A binder for this site faced a mixed chemical problem: aromatic and aliphatic side chains lay among acidic and basic ones, so nonpolar surface had to be covered without stranding a charge away from water. The target was the Phage-Barnase-EndoU-ColicinE5/D-RelE like nuclease 3 domain-containing protein of Lentilactobacillus kisonensis, and the binder was a 69-residue helical minibinder. Every statement about binding here was inferred from predicted structures, and nothing was measured.

Target sequence: MDFSEDKAKWAIRLIQIAYQKNEIRPHFRAGDRGQMQPTKTQNYLRSHGLTYRKVLSDAVQQLANSSMLRFRDPSPNYFLLNHEGYVFDFLVSLYDDEIYIKFSFFVRNDKQFVVFESFHKTDKSDFSDFMDLRR

Starting binder: MSKEEKFLKELLAYAREAKELGRFGRNIDEEMIEIFKEFMRKKIRESGLERLLKYEEELVEIFKKILKE

The predicted pose of the binder on its target:
């Protein structure tokens, strides 16, 4: 019994709703321990002259419309062990690259948060467990 | 276990997964309901329980109730 595709469709709808409400928050930093080094996302955006607004808009559009979207089963949010949540990640084609996209979802003080955490070119060896999402 | 019991167990498992994700969305919209309907139709047909298709809206209301709990 495999609900992973339907969970991905649910996550995409929740991301769309949060985007429409202007409630998605960026977090492209590695946290306090990793502040000395740029993340893959920071490097990708800088080296391609991309802004947060541009990549958020393009990511949401691909999640909504792409025939080439891949997904995997959600994982627990490792950085928020005391605040229950999930990570949903995707692979899309954008800017002539295969792009890894990550959003996290959590609840804190009865409020929902959708956080845009990653947007960068993939290494295919790290993502062999992704499946095609059928529309 | 009967075909009907197996279908109900799968539907409940789906609803539990959807409820967990629904913690991040307070209101279920029509698009999310359509995703549930496609799952339910697929499972009904796979199980040979096509007579249950006429009860689709009742099953949707049960799903909505589980999500609110």
């Amino acid at each position: 019994m495999d609900f992973s595709e339907d969970k991905a469709k649910w996550a995409i709808r929740l991301i769309q709703i949060a985007y429409q409400k202007n409630e998605i928050r960026p977090h492209f930093r590695a946290g306090d321990r990793g502040q000395m080094q740029p993340t893959k996302t920071q490097n990708y955006l800088r080296s391609h002259g991309l802004t947060y607004r541009k990549v958020l808009s393009d990511a949401v559009q691909q999640l909504a419309n792409s025939s080439m979207l891949r997904f995997r089963d959600p994982s627990p949010n490792y950085f928020l062990l005391n605040h229950e949540g999930y990570v949903f990640d995707f692979l899309v084609s954008l800017y002539d690259d295969e792009i890894y996209i990550k959003f996290s979802f959590f609840v804190r003080n009865d409020k929902q948060f959708v956080v845009f955490e990653s947007f960068h070119k993939t290494d295919k060896s790290d993502f062999s467990d992704f499946m095609d999402l059928r529309r | 276990m009967s075909k009907e019991e197996k279908f109900l167990k799968e539907l409940l498992a789906y609803a539990r997964e959807a409820k967990e994700l629904g913690r991040f969305g307070r209101n279920i919209d029509e698009e999310m309901i359509e995703i549930f309907k496609e799952f339910m139709r697929k499972k009904i047909r796979e199980s040979g329980l096509e007579r249950l298709l006429k009860y689709e809206e009742e099953l949707v209301e049960i799903f909505k109730k589980i999500l609110k709990e």

Each step mutated the running best, initially the starting binder, and was compared with it.

## Step 1: positions 10 and 32

In p.Glu10Asp/p.Met32Gln, the first mutation shortened a helix 1 residue that touched target Met1, and the second replaced a helix 2 residue lying against target Trp10. The pair was predicted to weaken binding greatly and was dropped. No reliable pose emerged. A polar amide may have been a poor cover for the indole ring, but the two mutations were not separated.

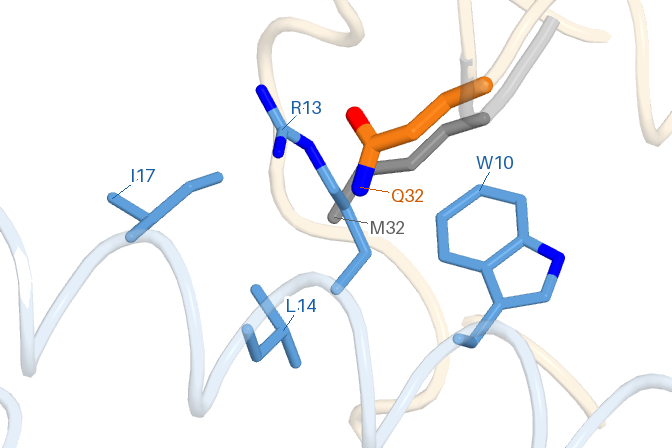
The p.Met32Gln variant laid onto the earlier pose, with the old side chain gray, the new one orange, and target Trp10, Arg13, Leu14 and Ile17 blue. Each close-up shows one of several predicted models, with close polar atoms joined by dashes; the text counts only contacts that most of the models share.

## Step 2: position 35

The mutation p.Ile35Lys replaced a helix 2 side chain that rested against target Asp6, Lys9 and Trp10. It was expected to reduce affinity sharply, and the binder could not be placed with confidence. Lysine probably fitted this spot less well than compact isoleucine, and would have brought like charge toward target Lys9.

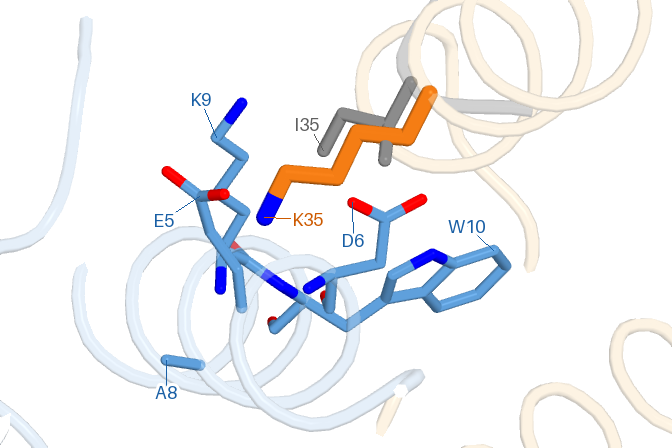
The p.Ile35Lys variant laid onto the earlier pose, near target Asp6, Lys9 and Trp10.

## Step 3: positions 13 and 63

Next came p.Ala13Tyr/p.Phe63Met. Binder Ala13, in helix 1, touched target Phe3, while Phe63, in helix 3, had no consistent target contact. The variant ranked far lower and its pose was uncertain. Tyrosine may have crowded Phe3, or methionine may have disturbed the binder's own core.

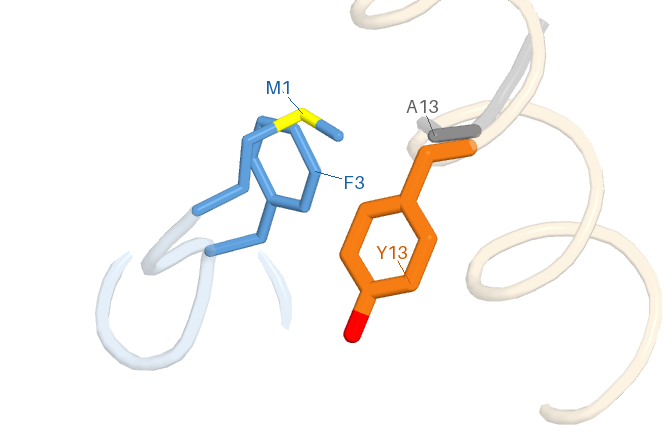
The p.Ala13Tyr mutation beside target Met1 and Phe3.

## Step 4: position 23

With p.Arg23Gln, a charge was removed from a loop residue whose backbone hydrogen-bonded to target Gln112. Binding was predicted to weaken, and no trustworthy pose was obtained. Glutamine has the same backbone, so that bond alone did not explain the result; the positive charge may have mattered.

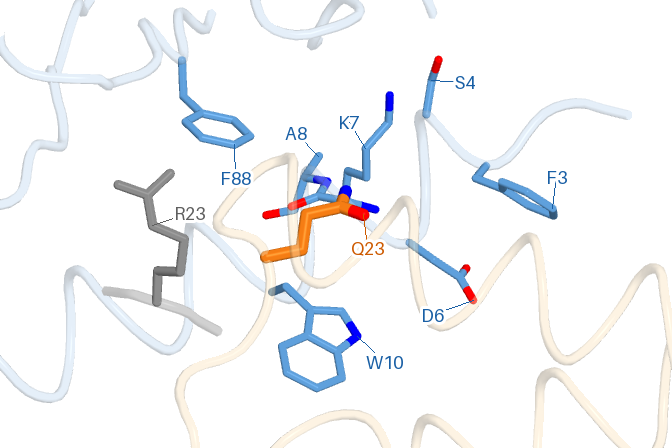
The p.Arg23Gln variant laid onto the earlier pose, with target residues including Phe3, Lys7, Trp10 and Phe88.

## Step 5: position 17

Binder Glu17, in helix 1, lay against target Phe3 and formed a salt bridge with target Lys7. Reversing its charge with p.Glu17Arg was predicted to destabilize the complex severely. The placement became unreliable, plausibly because the acidic partner of Lys7 had given way to a side chain that would repel it.

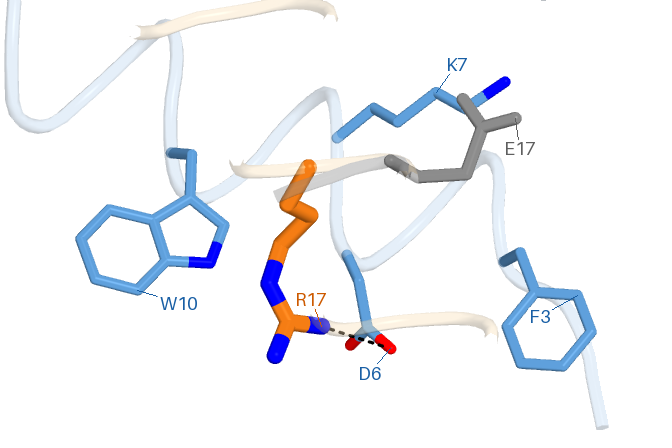
The p.Glu17Arg mutation near target Phe3, Asp6, Lys7 and Trp10.

## Step 6: position 21

The mutation p.Leu21Arg altered a helix 1 residue nestled against target Lys7, Trp10 and Phe88. This variant was predicted to bind far more weakly, with no dependable pose. Burying a guanidinium group between aromatic rings and next to a lysine would probably have cost hydration with little in return.

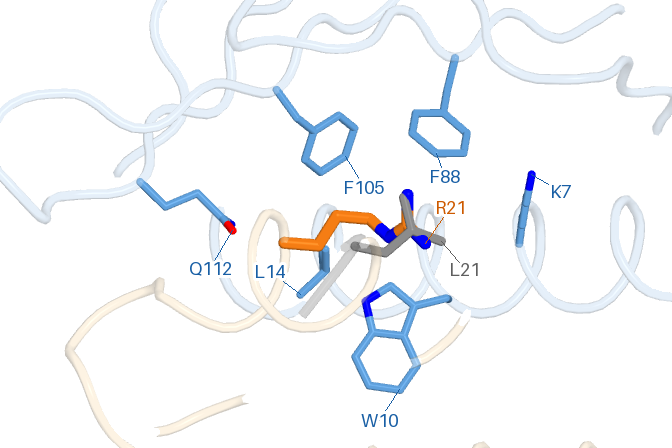
The p.Leu21Arg mutation among target Lys7, Trp10, Leu14 and Phe88.

## Step 7: position 21 again

The same leucine, still touching target Lys7, Trp10 and Phe88, was changed by p.Leu21Met. Predicted affinity was essentially unchanged, so leucine stayed. Methionine kept Trp10 and Phe88 and traded Lys7 for target Ala11. Together with step 6, this suggested that nonpolar character mattered more here than exact shape.

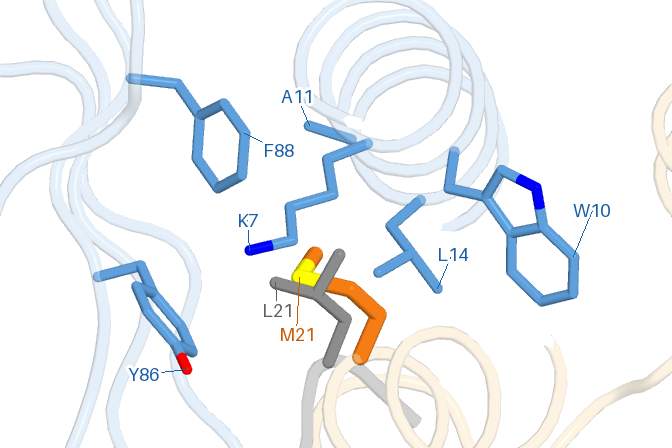
The p.Leu21Met mutation near target Lys7, Trp10, Ala11 and Phe88.

## Step 8: positions 18 and 26

In p.Ala18Met/p.Arg26Lys, the helix 1 alanine had touched target Trp10, and the loop arginine had only grazed target Gln112. The pair was expected to enhance affinity and became the running best. Met18 reached target Asp6 and Lys7 as well as Trp10, while Lys26 remained marginal and binder Glu20 lost contact with target Tyr86. Filling space beside the indole was a plausible reason, although neither mutation was tested alone.

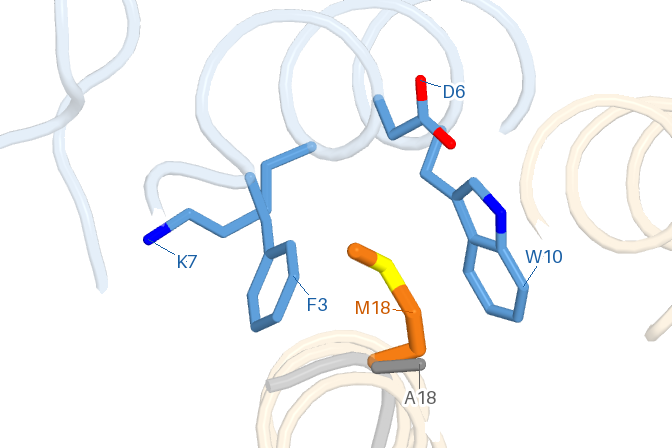
The p.Ala18Met mutation beside target Phe3, Asp6, Lys7 and Trp10.

## Step 9: position 39

The mutation p.Phe39Trp enlarged a helix 2 ring that leaned on target Phe3. It was predicted to strengthen binding and was carried forward. Tryptophan met the same partner, so any benefit probably came from a broader aromatic face covering Phe3 more fully.

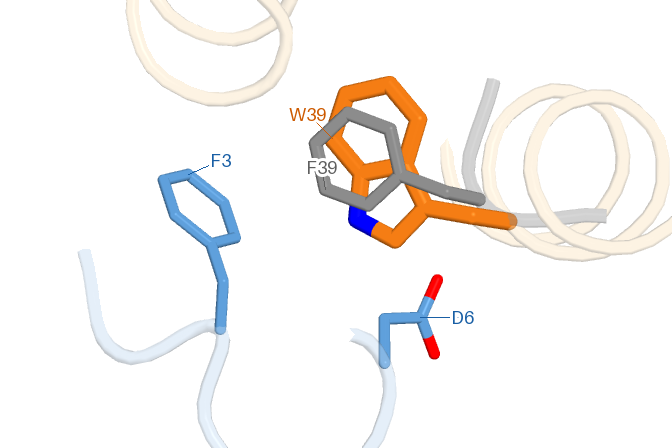
The p.Phe39Trp mutation next to target Phe3 and Asp6.

## Step 10: position 24

Binder Phe24, in the loop, spread across target Glu84, Gly85, Tyr86, Phe105, Phe106 and Val107 before p.Phe24Ile. The variant ranked about level and was not kept. Isoleucine touched target Leu14 instead, and binder Arg23 lost its backbone bond to target Gln112. The loop apparently had more than one acceptable nonpolar resting place.

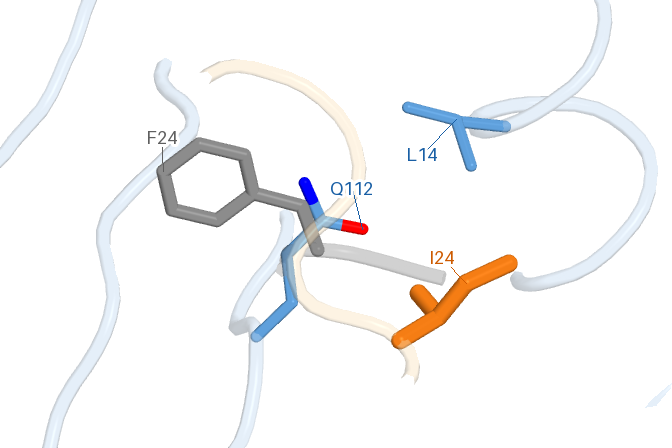
The p.Phe24Ile mutation, with the old binder laid onto the new pose, near target Leu14 and Gln112.

## Step 11: positions 22 and 39

The pair p.Gly22Phe/p.Trp39Ile changed a loop glycine that brushed target Trp10 and the tryptophan covering target Phe3. It was predicted to destabilize the complex greatly. In a shifted pose, Phe22 met target Trp10, Ala11, Leu14, Phe88 and Phe105, and Ile39 met target Asp6 and Trp10. Binder Ala13 and Glu17 also left Phe3. Uncovering that ring may have outweighed the new contacts, but either mutation could have been responsible.

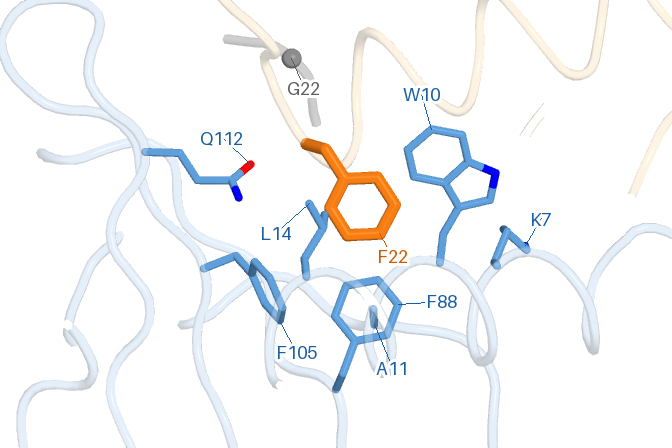
The p.Gly22Phe mutation, with the old binder laid onto the new pose, among target Trp10, Ala11, Leu14, Phe88 and Phe105.

## Step 12: position 35 again

With p.Ile35Trp, a large ring replaced the side chain touching target Asp6, Lys9 and Trp10. The variant ranked much lower. Trp35 contacted target Lys9, Trp10 and Arg13, but binder Tyr14 lost its hydrogen bond to Asp6, Met18 left Asp6, and Leu21 left Trp10. The bulk probably pushed neighbors out of place; with step 2, this pointed to a need for a compact nonpolar residue.

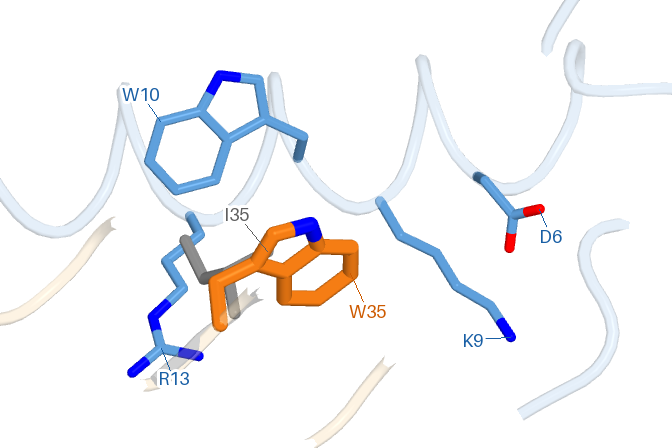
The p.Ile35Trp mutation, with the old binder laid onto the new pose, beside target Asp6, Lys9, Trp10 and Arg13.

## Step 13: position 20

The mutation p.Glu20Lys reversed the charge of a helix 1 residue that, in this comparison, touched target Tyr86. The variant was predicted to bind more tightly and became the running best. Lysine kept that contact, binder Phe24 moved from target Gly85, Tyr86 and Phe105 toward Trp10, and binder Asp29 gained target Ile17. A positive charge may have suited nearby target Glu84, although no salt bridge appeared.

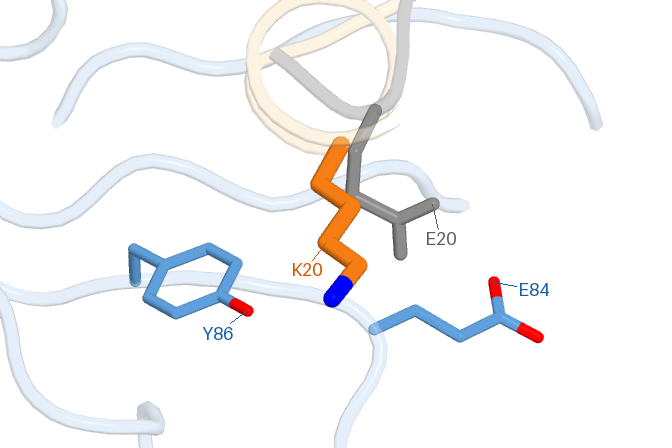
The p.Glu20Lys mutation near target Glu84 and Tyr86.

## Step 14: position 23 again

By now binder Arg23 touched target Val107 and formed a salt bridge with Asp110, besides its backbone bond to Gln112. The swap p.Arg23Lys left predicted binding much the same, and arginine was retained. Lysine preserved the Val107 contact and the salt bridge, though not the backbone bond. Set beside the glutamine of step 4, this suggested that charge was the useful feature.

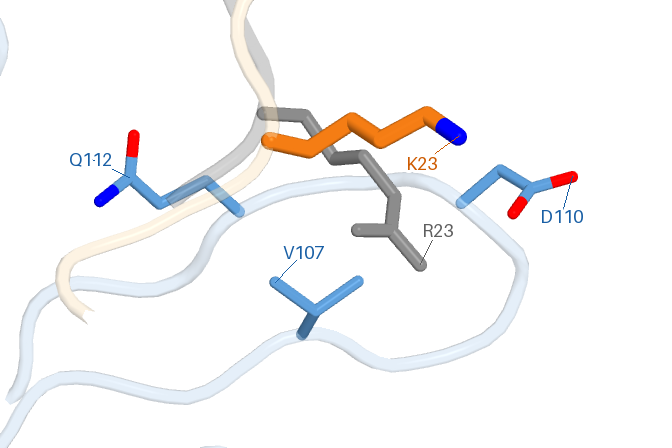
The p.Arg23Lys mutation near target Val107, Asp110 and Gln112.

## Step 15: position 32

Binder Met32 lay against target Trp10, Arg13 and Leu14 when p.Met32Lys was tried. The mutation was expected to reduce affinity steeply. The pose shifted, lysine kept only Trp10, and binder Asp29 lost contact with Arg13. A charged tip probably suited neither the nonpolar patch nor the neighboring arginine, a reading consistent with the polar glutamine in step 1.

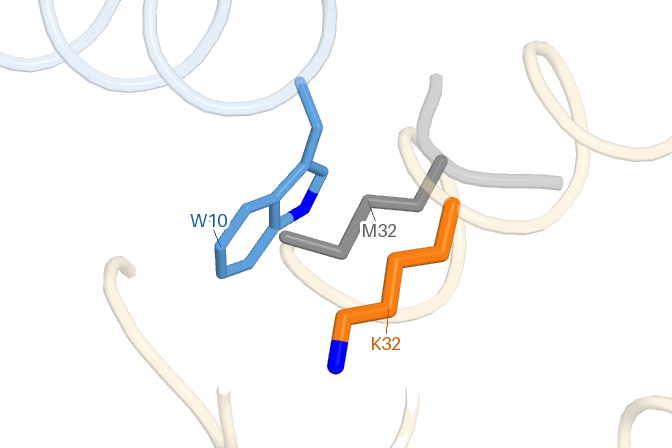
The p.Met32Lys mutation, with the old binder laid onto the new pose, beside target Trp10.

## Step 16: position 29

The mutation p.Asp29Tyr removed a loop carboxylate that formed a salt bridge with target Arg13 and also touched target Ile17. Binding was predicted to weaken markedly. Tyrosine found no lasting partner, the pose moved, and binder Met18 left target Trp10. The lost ion pair had probably helped to hold the binder in register.

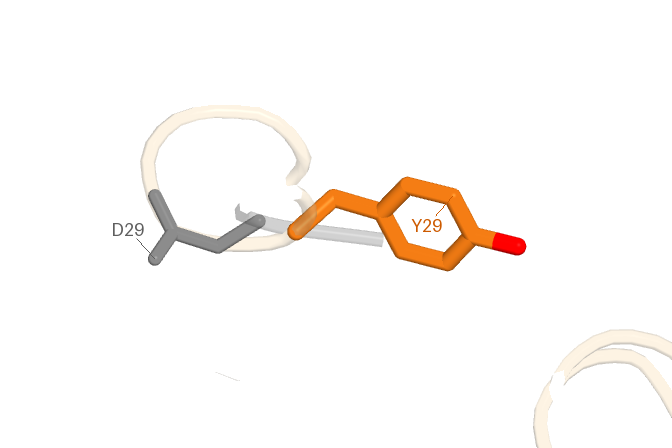
The p.Asp29Tyr mutation, with the old binder laid onto the new pose and no target residue close enough to draw.

## Step 17: position 24 again

Binder Phe24 now rested on target Trp10 and Leu14, and p.Phe24Glu made it acidic. The variant ranked lower. Glutamate gave up both contacts and sat near the like charge of target Asp110. Since isoleucine had been tolerated, lost nonpolar contact and repulsion were likelier causes than the missing ring itself.

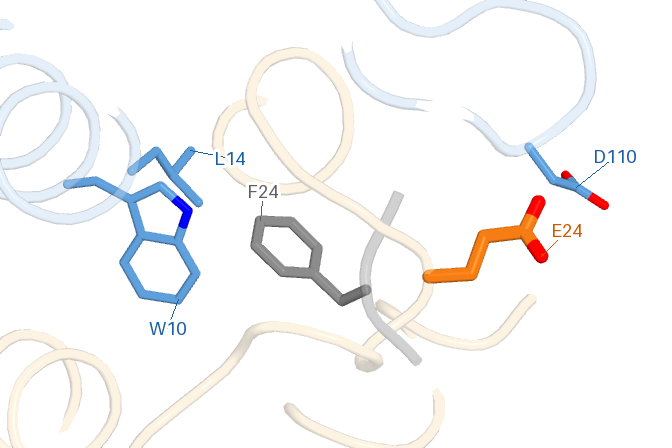
The p.Phe24Glu mutation near target Trp10, Leu14 and Asp110.

## Step 18: position 18

With p.Met18Arg, a charge entered the space beside target Asp6, Lys7 and Trp10. The variant was predicted to bind much more weakly. Arginine formed a salt bridge with Asp6 and still touched Lys7 and Trp10, yet binder Glu10, Ala13 and Tyr14 all lost target Phe3. The new ion pair apparently could not repay the disturbed packing along helix 1.

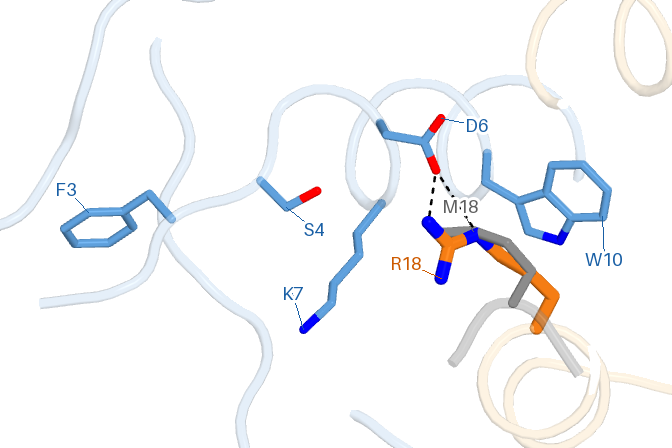
The p.Met18Arg mutation among target Phe3, Asp6, Lys7 and Trp10.

## Step 19: positions 17 and 31

The pair p.Glu17Tyr/p.Glu31Thr replaced binder Glu17, which touched target Phe3 and paired with Lys7, and helix 2 Glu31, which paired with target Arg13. It was predicted to destabilize the complex drastically, and no credible pose remained. Neither replacement could sustain a salt bridge, a likely cause, though their separate shares were unknown.

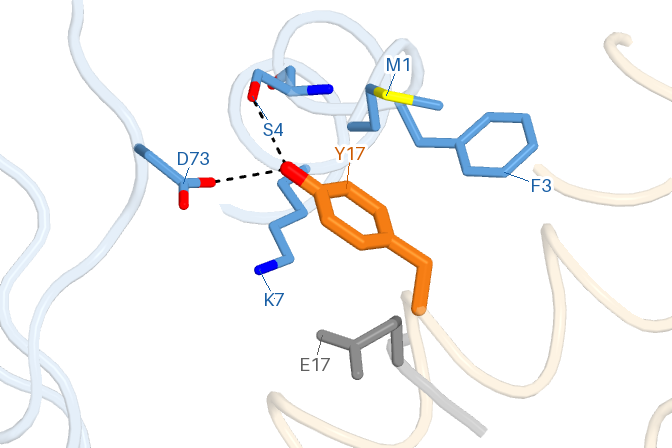
The p.Glu17Tyr mutation near target Met1, Phe3 and Lys7.

## The resulting design

The overall best came from step 13 and carried p.Ala18Met/p.Glu20Lys/p.Arg26Lys/p.Phe39Trp. It ranked far higher than the starting binder, and its interface was predicted with confidence.

Final binder: MSKEEKFLKELLAYAREMKKLGRFGKNIDEEMIEIFKEWMRKKIRESGLERLLKYEEELVEIFKKILKE

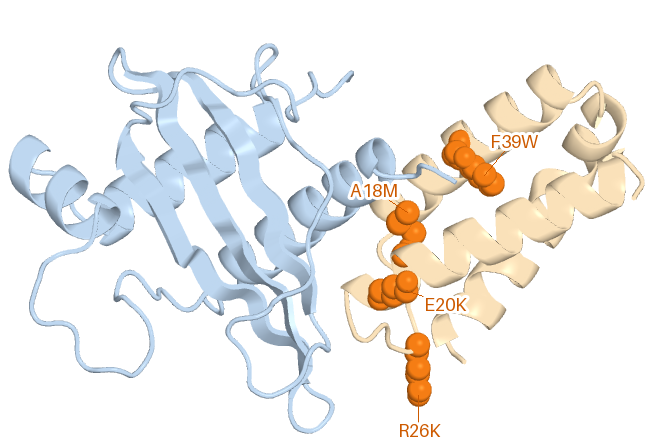
The whole final complex, with the target pale blue, the binder pale orange, and side chains that differ from the start as orange spheres.

## What this target wanted

The predictions favored a nonpolar enclosure around target Trp10, built from binder Met18, Leu21, Phe24, Met32 and Ile35, with Phe63 and Leu67 of helix 3 also reaching it. Position 21 accepted leucine or methionine, position 24 phenylalanine or isoleucine, and position 35 did best with its compact isoleucine. Target Phe3 formed a second anchor, covered by binder Glu10, Ala13, Tyr14 and Glu17 and by position 39, where tryptophan was preferred to phenylalanine.

Around these anchors, the predictions favored matched polar groups: acids at binder positions 17, 29 and 31 facing target Lys7 and Arg13, a base at 23 facing target Asp110, and lysine over glutamate at 20. Binder Tyr14 added a hydrogen bond to target Asp6.

They disfavored charges at binder positions 18, 21, 24, 32 and 35, a bulky ring at 35, and removal of the acids paired with the target's bases. New contacts, even a salt bridge, brought no predicted gain when the packing around target Phe3 or Trp10 was given up for them.